# A helical minibinder for an AbiEi antitoxin domain

Target, an AbiEi antitoxin C-terminal domain-containing protein from Gracilimonas sp.: MRLKQGVYCVIPYEEDPGNYMPEWHVLPEYLVSDGEYYIGYYSAMEIHNLITQPSLKEQVVVSKQVKPSIQKIKDVTFQFIYHNEKHFFGYKKKWINSYDKVWCSDLEKTLVDCLYKPDYAGGIVEVARGLYKRKDDISYDKLLEYIIKFDSQVVIKRLGFILEMLEIETDIIPKLQKLKTASFTVLDTELPKKGKMYSRWSIRQNLDTETIKSAINT

Starting binder, 63 residues: MSPEEERLFKMRRLMQLKYLIQRLQRELREAGDPDSPADQAEMRTMQTVLRNAQKKYRELAAQ

Modelled complex:
């Protein structure tokens, strides 16, 4: 049995494979005592194969506050991120190996969450890279449905900007334009709030286009 | 999912919980007294997982 990143176990060979510790992705079920949870953000990007750099941080979206919001077991840090009822949706049981299912945001909801709070997703560069890597697997109608339900201008503006910059052809782009308001939002909250105002998507572009386009080639 | 598939998933879940519980019980026994606030917090987190795994095991076994 092989364990994935973020969860590790050294098990003596004489043990039955069914006796070994499951992946760390399984542990959030036992850390959340009240309410519901799903694996989200960077951890969900990992499960959906949207990233290239593994993390020792397990990010868990919760329907009720978990305290403390940062907890550790060995080298793995569990970070609990509260979403209210309006934002707590779009998750399902997903196979992470031949034996284990975990609650995880689906591909489209993972993108919505990561665009909402890029700080939990490794920044806009990582989100754009993952989006491009899986661009042919995304249901854009479902993504639009989720964005309307999520009702966040920062997600609308960031998604529209990224789709056009990556030259991804989809009929949801004009629909996102109709949903967009005129107020400006910063592209990447992990970076200093500087940069050109990009009026088409009402984005303060604090991340240059070349950096993003260079990243999708890796 | 068929009734047989549901039963197999339940049995696998019970086995998974049993091994998690045994692993955490062993690690808590071997940890000794924690030296730092970080080690104390980690021990409490493991204790929380253990309690919730034991609770879930009992609930699932009773179904």
């Amino acid at each position: 049995m092989r364990l994935k990143q973020g969860v590790y176990c050294v098990i003596p060979y004489e043990e039955d494979p069914g006796n070994y510790m499951p992946e760390w992705h399984v542990l959030p079920e036992y850390l959340v005592s009240d309410g519901e949870y799903y694996i989200g953000y960077y951890s969900a990007m990992e499960i959906h194969n949207l990233i290239t750099q593994p993390s020792l941080k397990e990010q868990v979206v919760v329907s009720k506050q978990v305290k403390p919001s940062i907890q550790k077991i060995k080298d793995v840090t569990f970070q609990f991120i509260y979403h209210n009822e309006k934002h707590f949706f779009g998750y399902k049981k997903k196979w992470i190996n031949s034996y284990d299912k975990v609650w995880c945001s689906d591909l489209e909801k993972t993108l919505v969450d990561c665009l909402y709070k890029p700080d939990y997703a490794g920044g806009i560069v990582e989100v754009a890279r993952g989006l491009y890597k899986r661009k042919d697997d995304i249901s854009y109608d479902k993504l639009l449905e989720y964005i309307i339900k999520f009702d966040s201008q920062v997600v609308i503006k960031r998604l529209g900007f990224i789709l056009e910059m990556l030259e991804i052809e989809t009929d949801i782009i004009p629909k996102l334009q109709k949903l967009k308001t005129a107020s400006f939002t910063v592209l990447d909250t992990e970076l200093p709030k500087k940069g050109k105002m990009y009026s088409r998507w009402s984005i303060r572009q604090n991340l240059d286009t070349e950096t993003i386009k260079s990243a999708i080639n890796t | 999912m068929s009734p047989e598939e549901e039963r197999l998933f339940k049995m696998r879940r019970l086995m998974q919980l049993k091994y998690l519980i045994q692993r955490l019980q062993r690690e808590l026994r071997e940890a000794g007294d924690p030296d730092s606030p970080a080690d104390q917090a980690e021990m409490r987190t493991m204790q929380t997982v253990l309690r919730n795994a034991q609770k879930k095991y009992r609930e699932l076994a009773a179904q």

The site combines helical target residues (P17, W24, L27, E29, Y30, L31), strands (Q71 to I73, W95) and loops (E14, E15, Y20, P22, K74, S98, Y99). Binder helix 1 initially reaches from target W95 and Y99 to K74, while helix 2 lies across I73, L31 and Y30. Every structure and binding outcome here is computed, not measured.

Each trial mutates the parent sequence, the best binder so far.

## The contact faces of both helices

Trial 1. With F9->Y/M15->W/Y19->L/L20->V in helix 1, predicted affinity falls. In the parent, binder F9 rests on target W95 and binder L20 on target Y30, while positions 15 and 19 lack steady partners. The variant has no reliable placement, and no single mutation can be blamed.

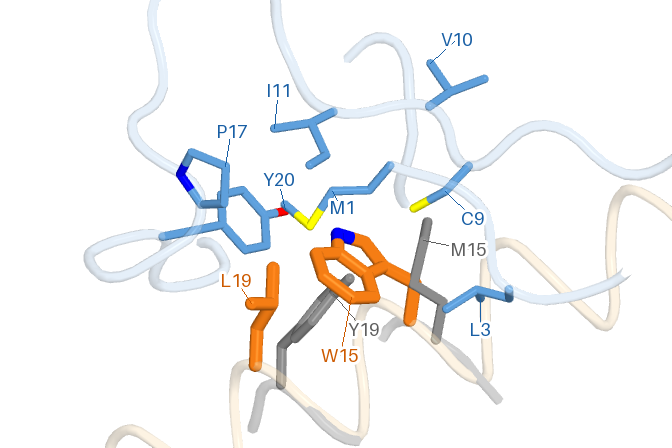
Y19->L and M15->W near target I11, P17 and Y20, with old side chains gray, new ones orange and target residues blue. Dashes in these pictures mark polar contacts in a single prediction; the text counts only contacts that most of the models share.

Trial 2. Versus the parent, E27->D/E42->D/A53->G/K56->E is predicted to bind worse. Binder E27 normally forms a salt bridge with target K74, and E42 meets I73 and the K74 backbone. Binder A53 and K56 lie against target Y30. Shorter acids, a helix-loosening glycine and a charge reversal could each contribute, but the pose is too uncertain to say.

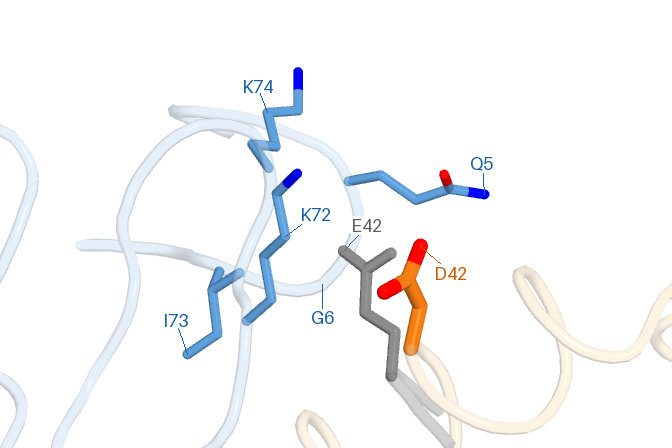
E42->D beside target K72, I73 and K74.

Trial 3. For F9->L, the computed effect on binding is about nil. The leucine trades target W95 for L3 and Y99, perhaps an even exchange of hydrophobic contacts. Binder R12 loses its hydrogen bond to the target S98 backbone.

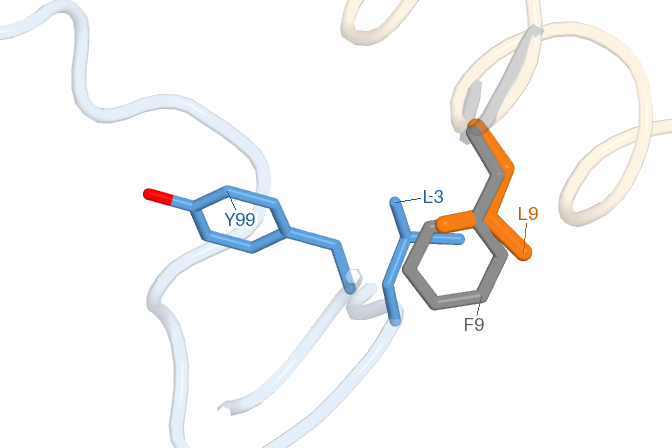
F9->L near target L3 and Y99, with the old binder overlaid on the new pose.

Trial 4. At first look, Y19->F seems neutral for predicted binding. Without the hydroxyl, the previously unengaged ring meets target I11, P17 and Y20, and binder R26 gains a hydrogen bond to target N19. Losses may offset this: binder R12 releases target S98, and binder E42 leaves target I73.

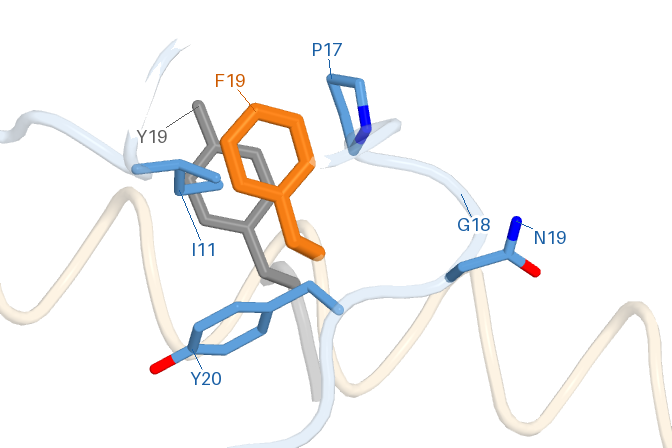
Y19->F near target I11, P17 and Y20.

Trial 5. Predicted binding strength for Q16->Y/T45->I/M46->W/V49->W is lower than for the parent. Binder Q16 starts out hydrogen-bonded to target D100, while T45, M46 and V49 face the target's I73, Y30 and L31 patch. So much added bulk may crowd the interface, though no dependable pose confirms it.

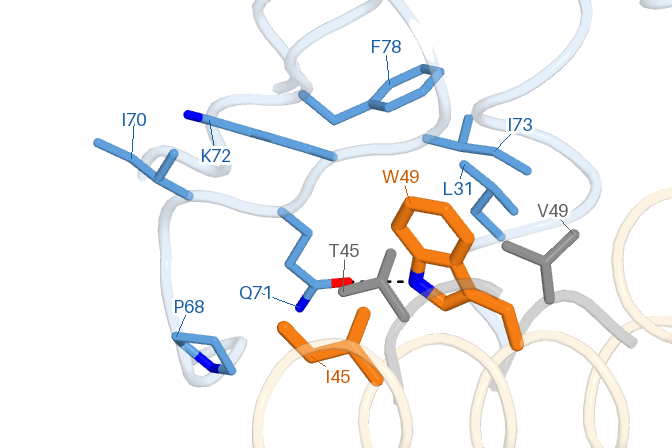
V49->W and T45->I near target L31, I70 and I73.

## Helix 1 along the target's Y20 and Y99 loops

Trial 6. When Y19->L is modeled, the complex is stabilized, and this becomes the parent sequence. Where tyrosine had no steady contact, leucine nestles against target P17 and Y20, although binder R12 again loses its bond to S98. Phenylalanine also reached these residues without benefit, so leucine's shape may matter beyond hydrophobicity. This mutation was also in trial 1, a reminder that a group's outcome says little about each member.

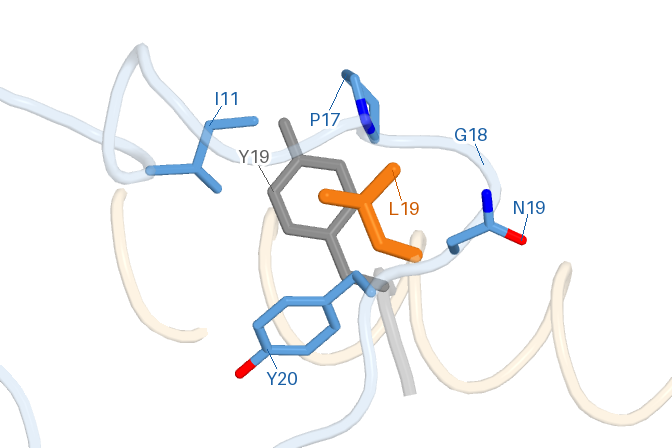
Y19->L near target I11, P17 and Y20.

Trial 7. With F9->L on this new parent, predicted affinity stays about where it was. The leucine gives up target W95 and only grazes Y99, suggesting that the phenylalanine's contact is dispensable.

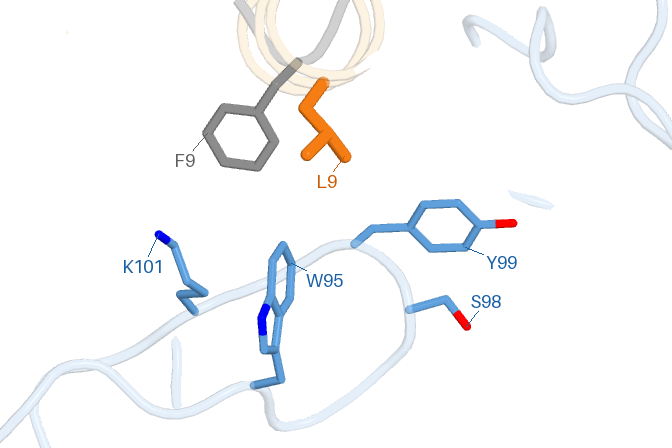
F9->L near target W95, S98 and Y99.

Trial 8. Versus the parent, Q16->H is predicted to bind better, and it is kept. The glutamine by now leans on target Y20. Histidine retains that contact and adds target P12 and Y99, probably because a flat, partly polar ring suits a space bordered by proline and tyrosines.

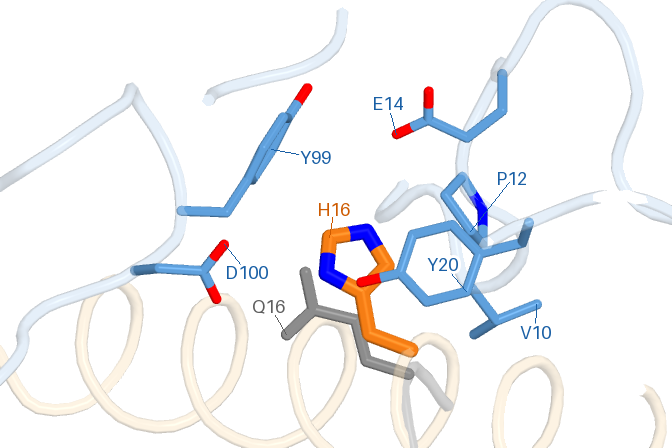
Q16->H among target P12, Y20, Y99 and D100.

## Helix 2 over the target's Y30

Trial 9. For N52->G, the computed effect on binding is favorable, and the glycine carries forward. Asparagine lay against target Y30 and hydrogen-bonded to its backbone and to S33, whereas glycine merely brushes Y30. However, binder T48 now meets target L31, and binder K56 forms a salt bridge with target E29. Removing the side chain may let helix 2 settle more favorably, outweighing glycine's usual cost in a helix.

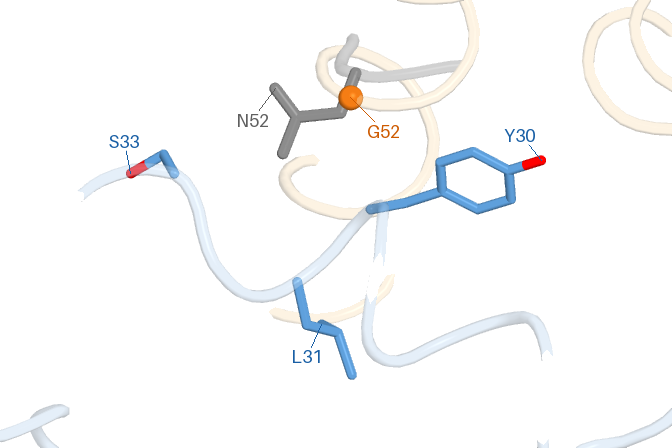
N52->G beside target Y30, L31 and S33.

## Helix 1 between the target's G18 and K74

Trial 10. R26->N seems to hurt predicted binding. The arginine donates a hydrogen bond to the backbone of target G18. Asparagine, probably too short to reach, finds no lasting partner, so R26 stays.

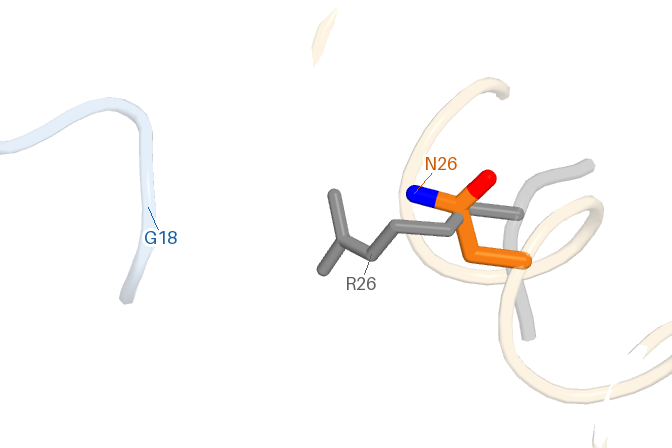
R26->N near target G18.

Trial 11. Predicted binding strength for R23->W is higher than for the parent, which it replaces. The arginine hydrogen-bonded to the backbone of target N19 and Y20 and touched M21, but held its positive charge near K74. Tryptophan lies against target Y20, P22, I73 and K74, so the gain plausibly combines hydrophobic burial with relief of repulsion.

Neighbors shift too. Binder L17 and L20 leave target Y30, and binder H16 leaves target Y20. Meanwhile binder L20, E27 and T45 gain packing against target L27, K74 and L31, respectively.

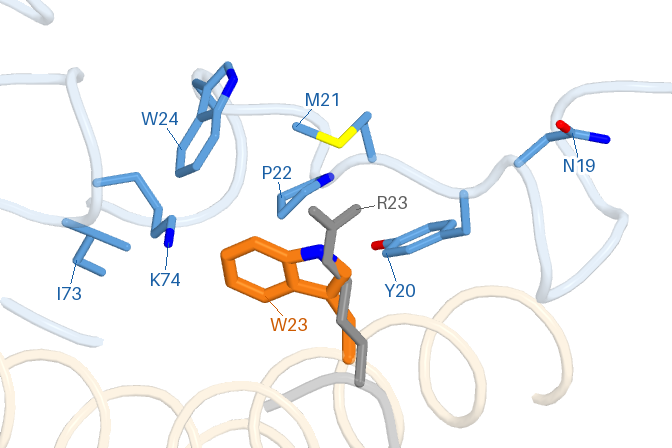
R23->W among target Y20, P22, I73 and K74.

Trial 12. When R13->H/M15->F/L19->V/W23->K is modeled, the complex is greatly destabilized and has no trustworthy pose. In the parent, binder R13 skims target Y99, M15 touches target E15, and L19 covers target E15, P17 and Y20. Replacing W23 removes its broad contact and may return a positive charge near target K74. That is a plausible cause, but it is not tested alone.

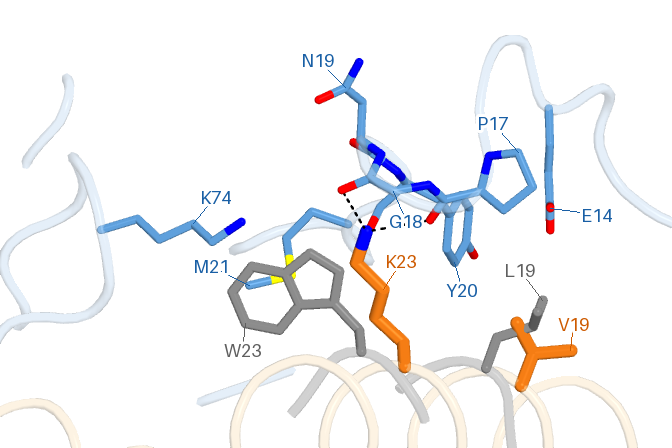
W23->K and L19->V near target P17, Y20, M21 and K74.

## The W95 and Y99 edge and the interface rim

Trial 13. With R12->S, predicted affinity is essentially unchanged, and the parent stands. Serine loses most of the arginine's contact with target Y99, while binder L8 picks up target V10. A long side chain appears unnecessary here.

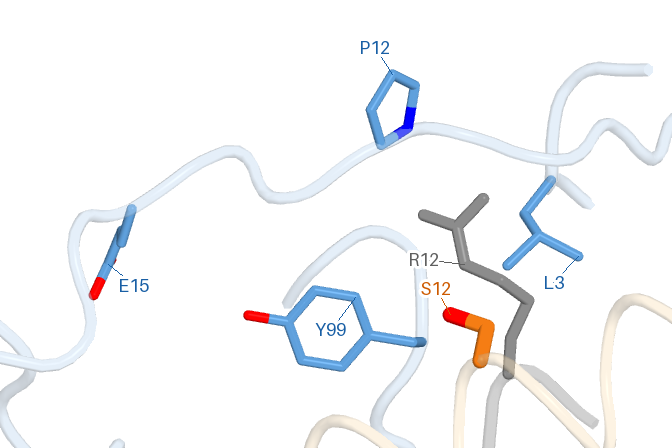
R12->S near target P12, E15 and Y99.

Trial 14. Versus the parent, F9->L/R12->S/E27->S/A53->V is predicted to bind better, and all four mutations are retained. Binder L9 keeps target W95 and adds Y99, which S12 only grazes. Binder S27 gives up the salt bridge to target K74, while V53 presses against target Y30, which alanine scarcely reached.

Elsewhere, binder R13 leans on target Y99, H16 hydrogen-bonds to it, and binder L20 gains target Y20, though binder T48 loses L31. F9->L and R12->S were each neutral alone, so the benefit could come from the other mutations or from the combination.

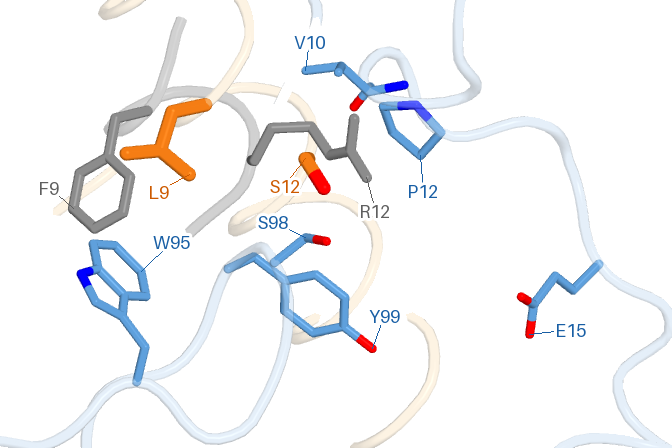
F9->L and R12->S near target W95, S98 and Y99.

Trial 15. For L9->I, the computed effect on binding is negligible, so leucine remains. Both isomers contact target W95 and Y99, and binder S12 now rests on Y99 too. This edge seems indifferent to where the side chain branches.

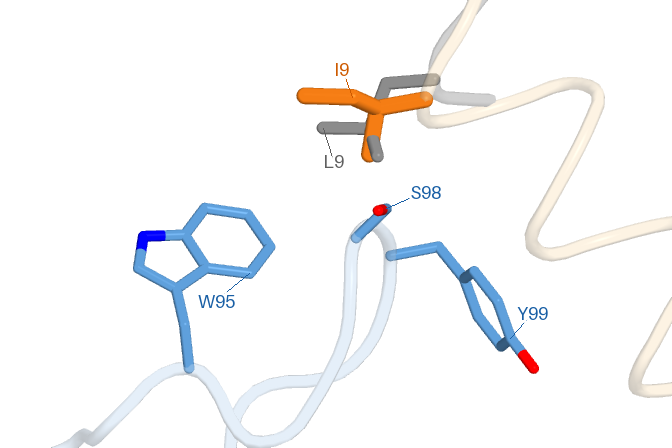
L9->I near target W95 and Y99, with the old binder overlaid on the new pose.

Trial 16. E5->P seems neutral for predicted binding and is not kept. Neither residue steadily touches the target, and proline is often tolerated near the start of a helix.

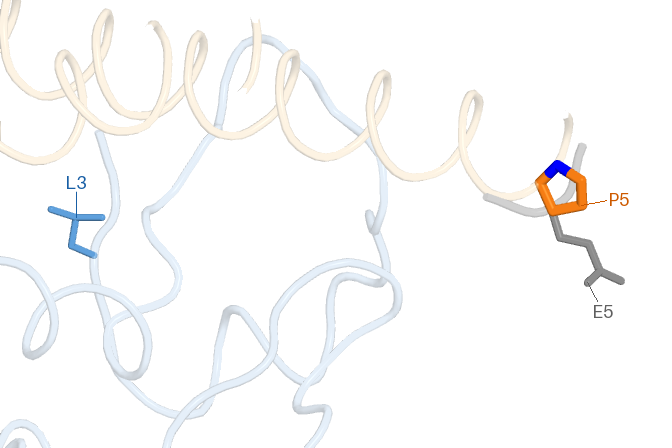
E5->P with target L3 shown.

Trial 17. Predicted binding strength for M11->I is about level with the parent, which stands. Neither side chain engages the target consistently, which probably explains the lack of effect.

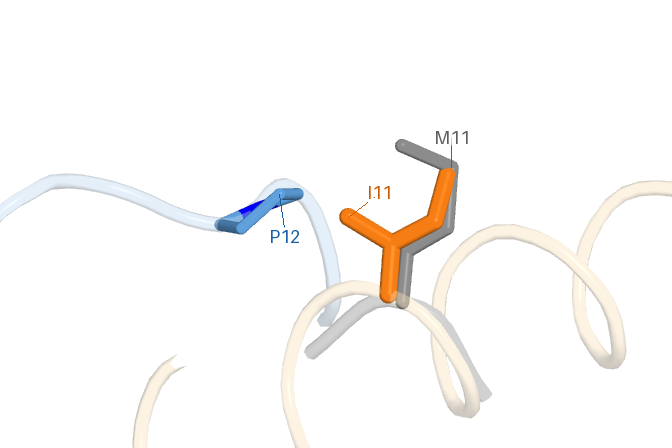
M11->I with target P12 shown.

## What the target wants from a binder

The best design comes from trial 14 and carries F9->L/R12->S/Q16->H/Y19->L/R23->W/E27->S/N52->G/A53->V. It is predicted to bind far better than the start, with a confidently modeled interface.

Its sequence: MSPEEERLLKMSRLMHLKLLIQWLQRSLREAGDPDSPADQAEMRTMQTVLRGVQKKYRELAAQ

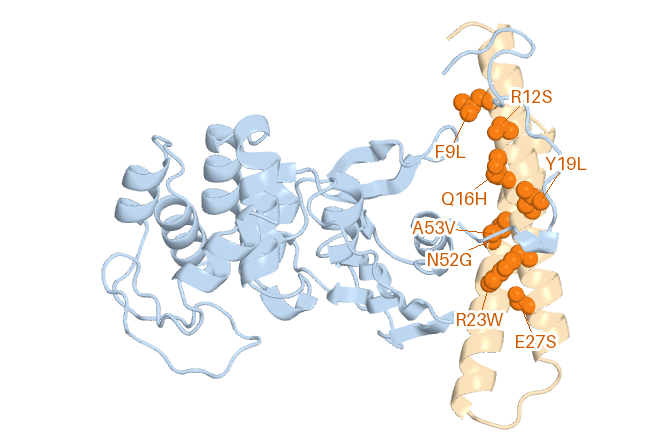
The whole final complex, with the target pale blue, the binder pale orange and side chains that differ from the start as orange spheres.

The predictions favor a largely hydrophobic helix 1 face. Binder W23 spreads a large ring across target Y20, P22, W24, I73 and K74. Binder L19 meets target E15 and Y20, and binder L20 meets target Y20, P22 and L27. Position 16 favors histidine, which hydrogen-bonds to target Y99, and position 26 prefers arginine to asparagine. Beside target W95 and Y99, binder position 9 accepts several hydrophobic side chains.

On helix 2, the models favor glycine over asparagine at position 52. Modest side chains (binder T45, M46, V49 and V53) cover target I73, L31 and Y30. At either end, binder E42 hydrogen-bonds to the target K74 backbone and binder K56 pairs with target E29.

The predictions argue against shortening R26 and, less directly, against a positive charge at 23, an aromatic ring at 19 in place of leucine, and adding several bulky residues to helix 2 at once. The changes tried singly at binder positions 5, 11 and 12 offer no predicted gain.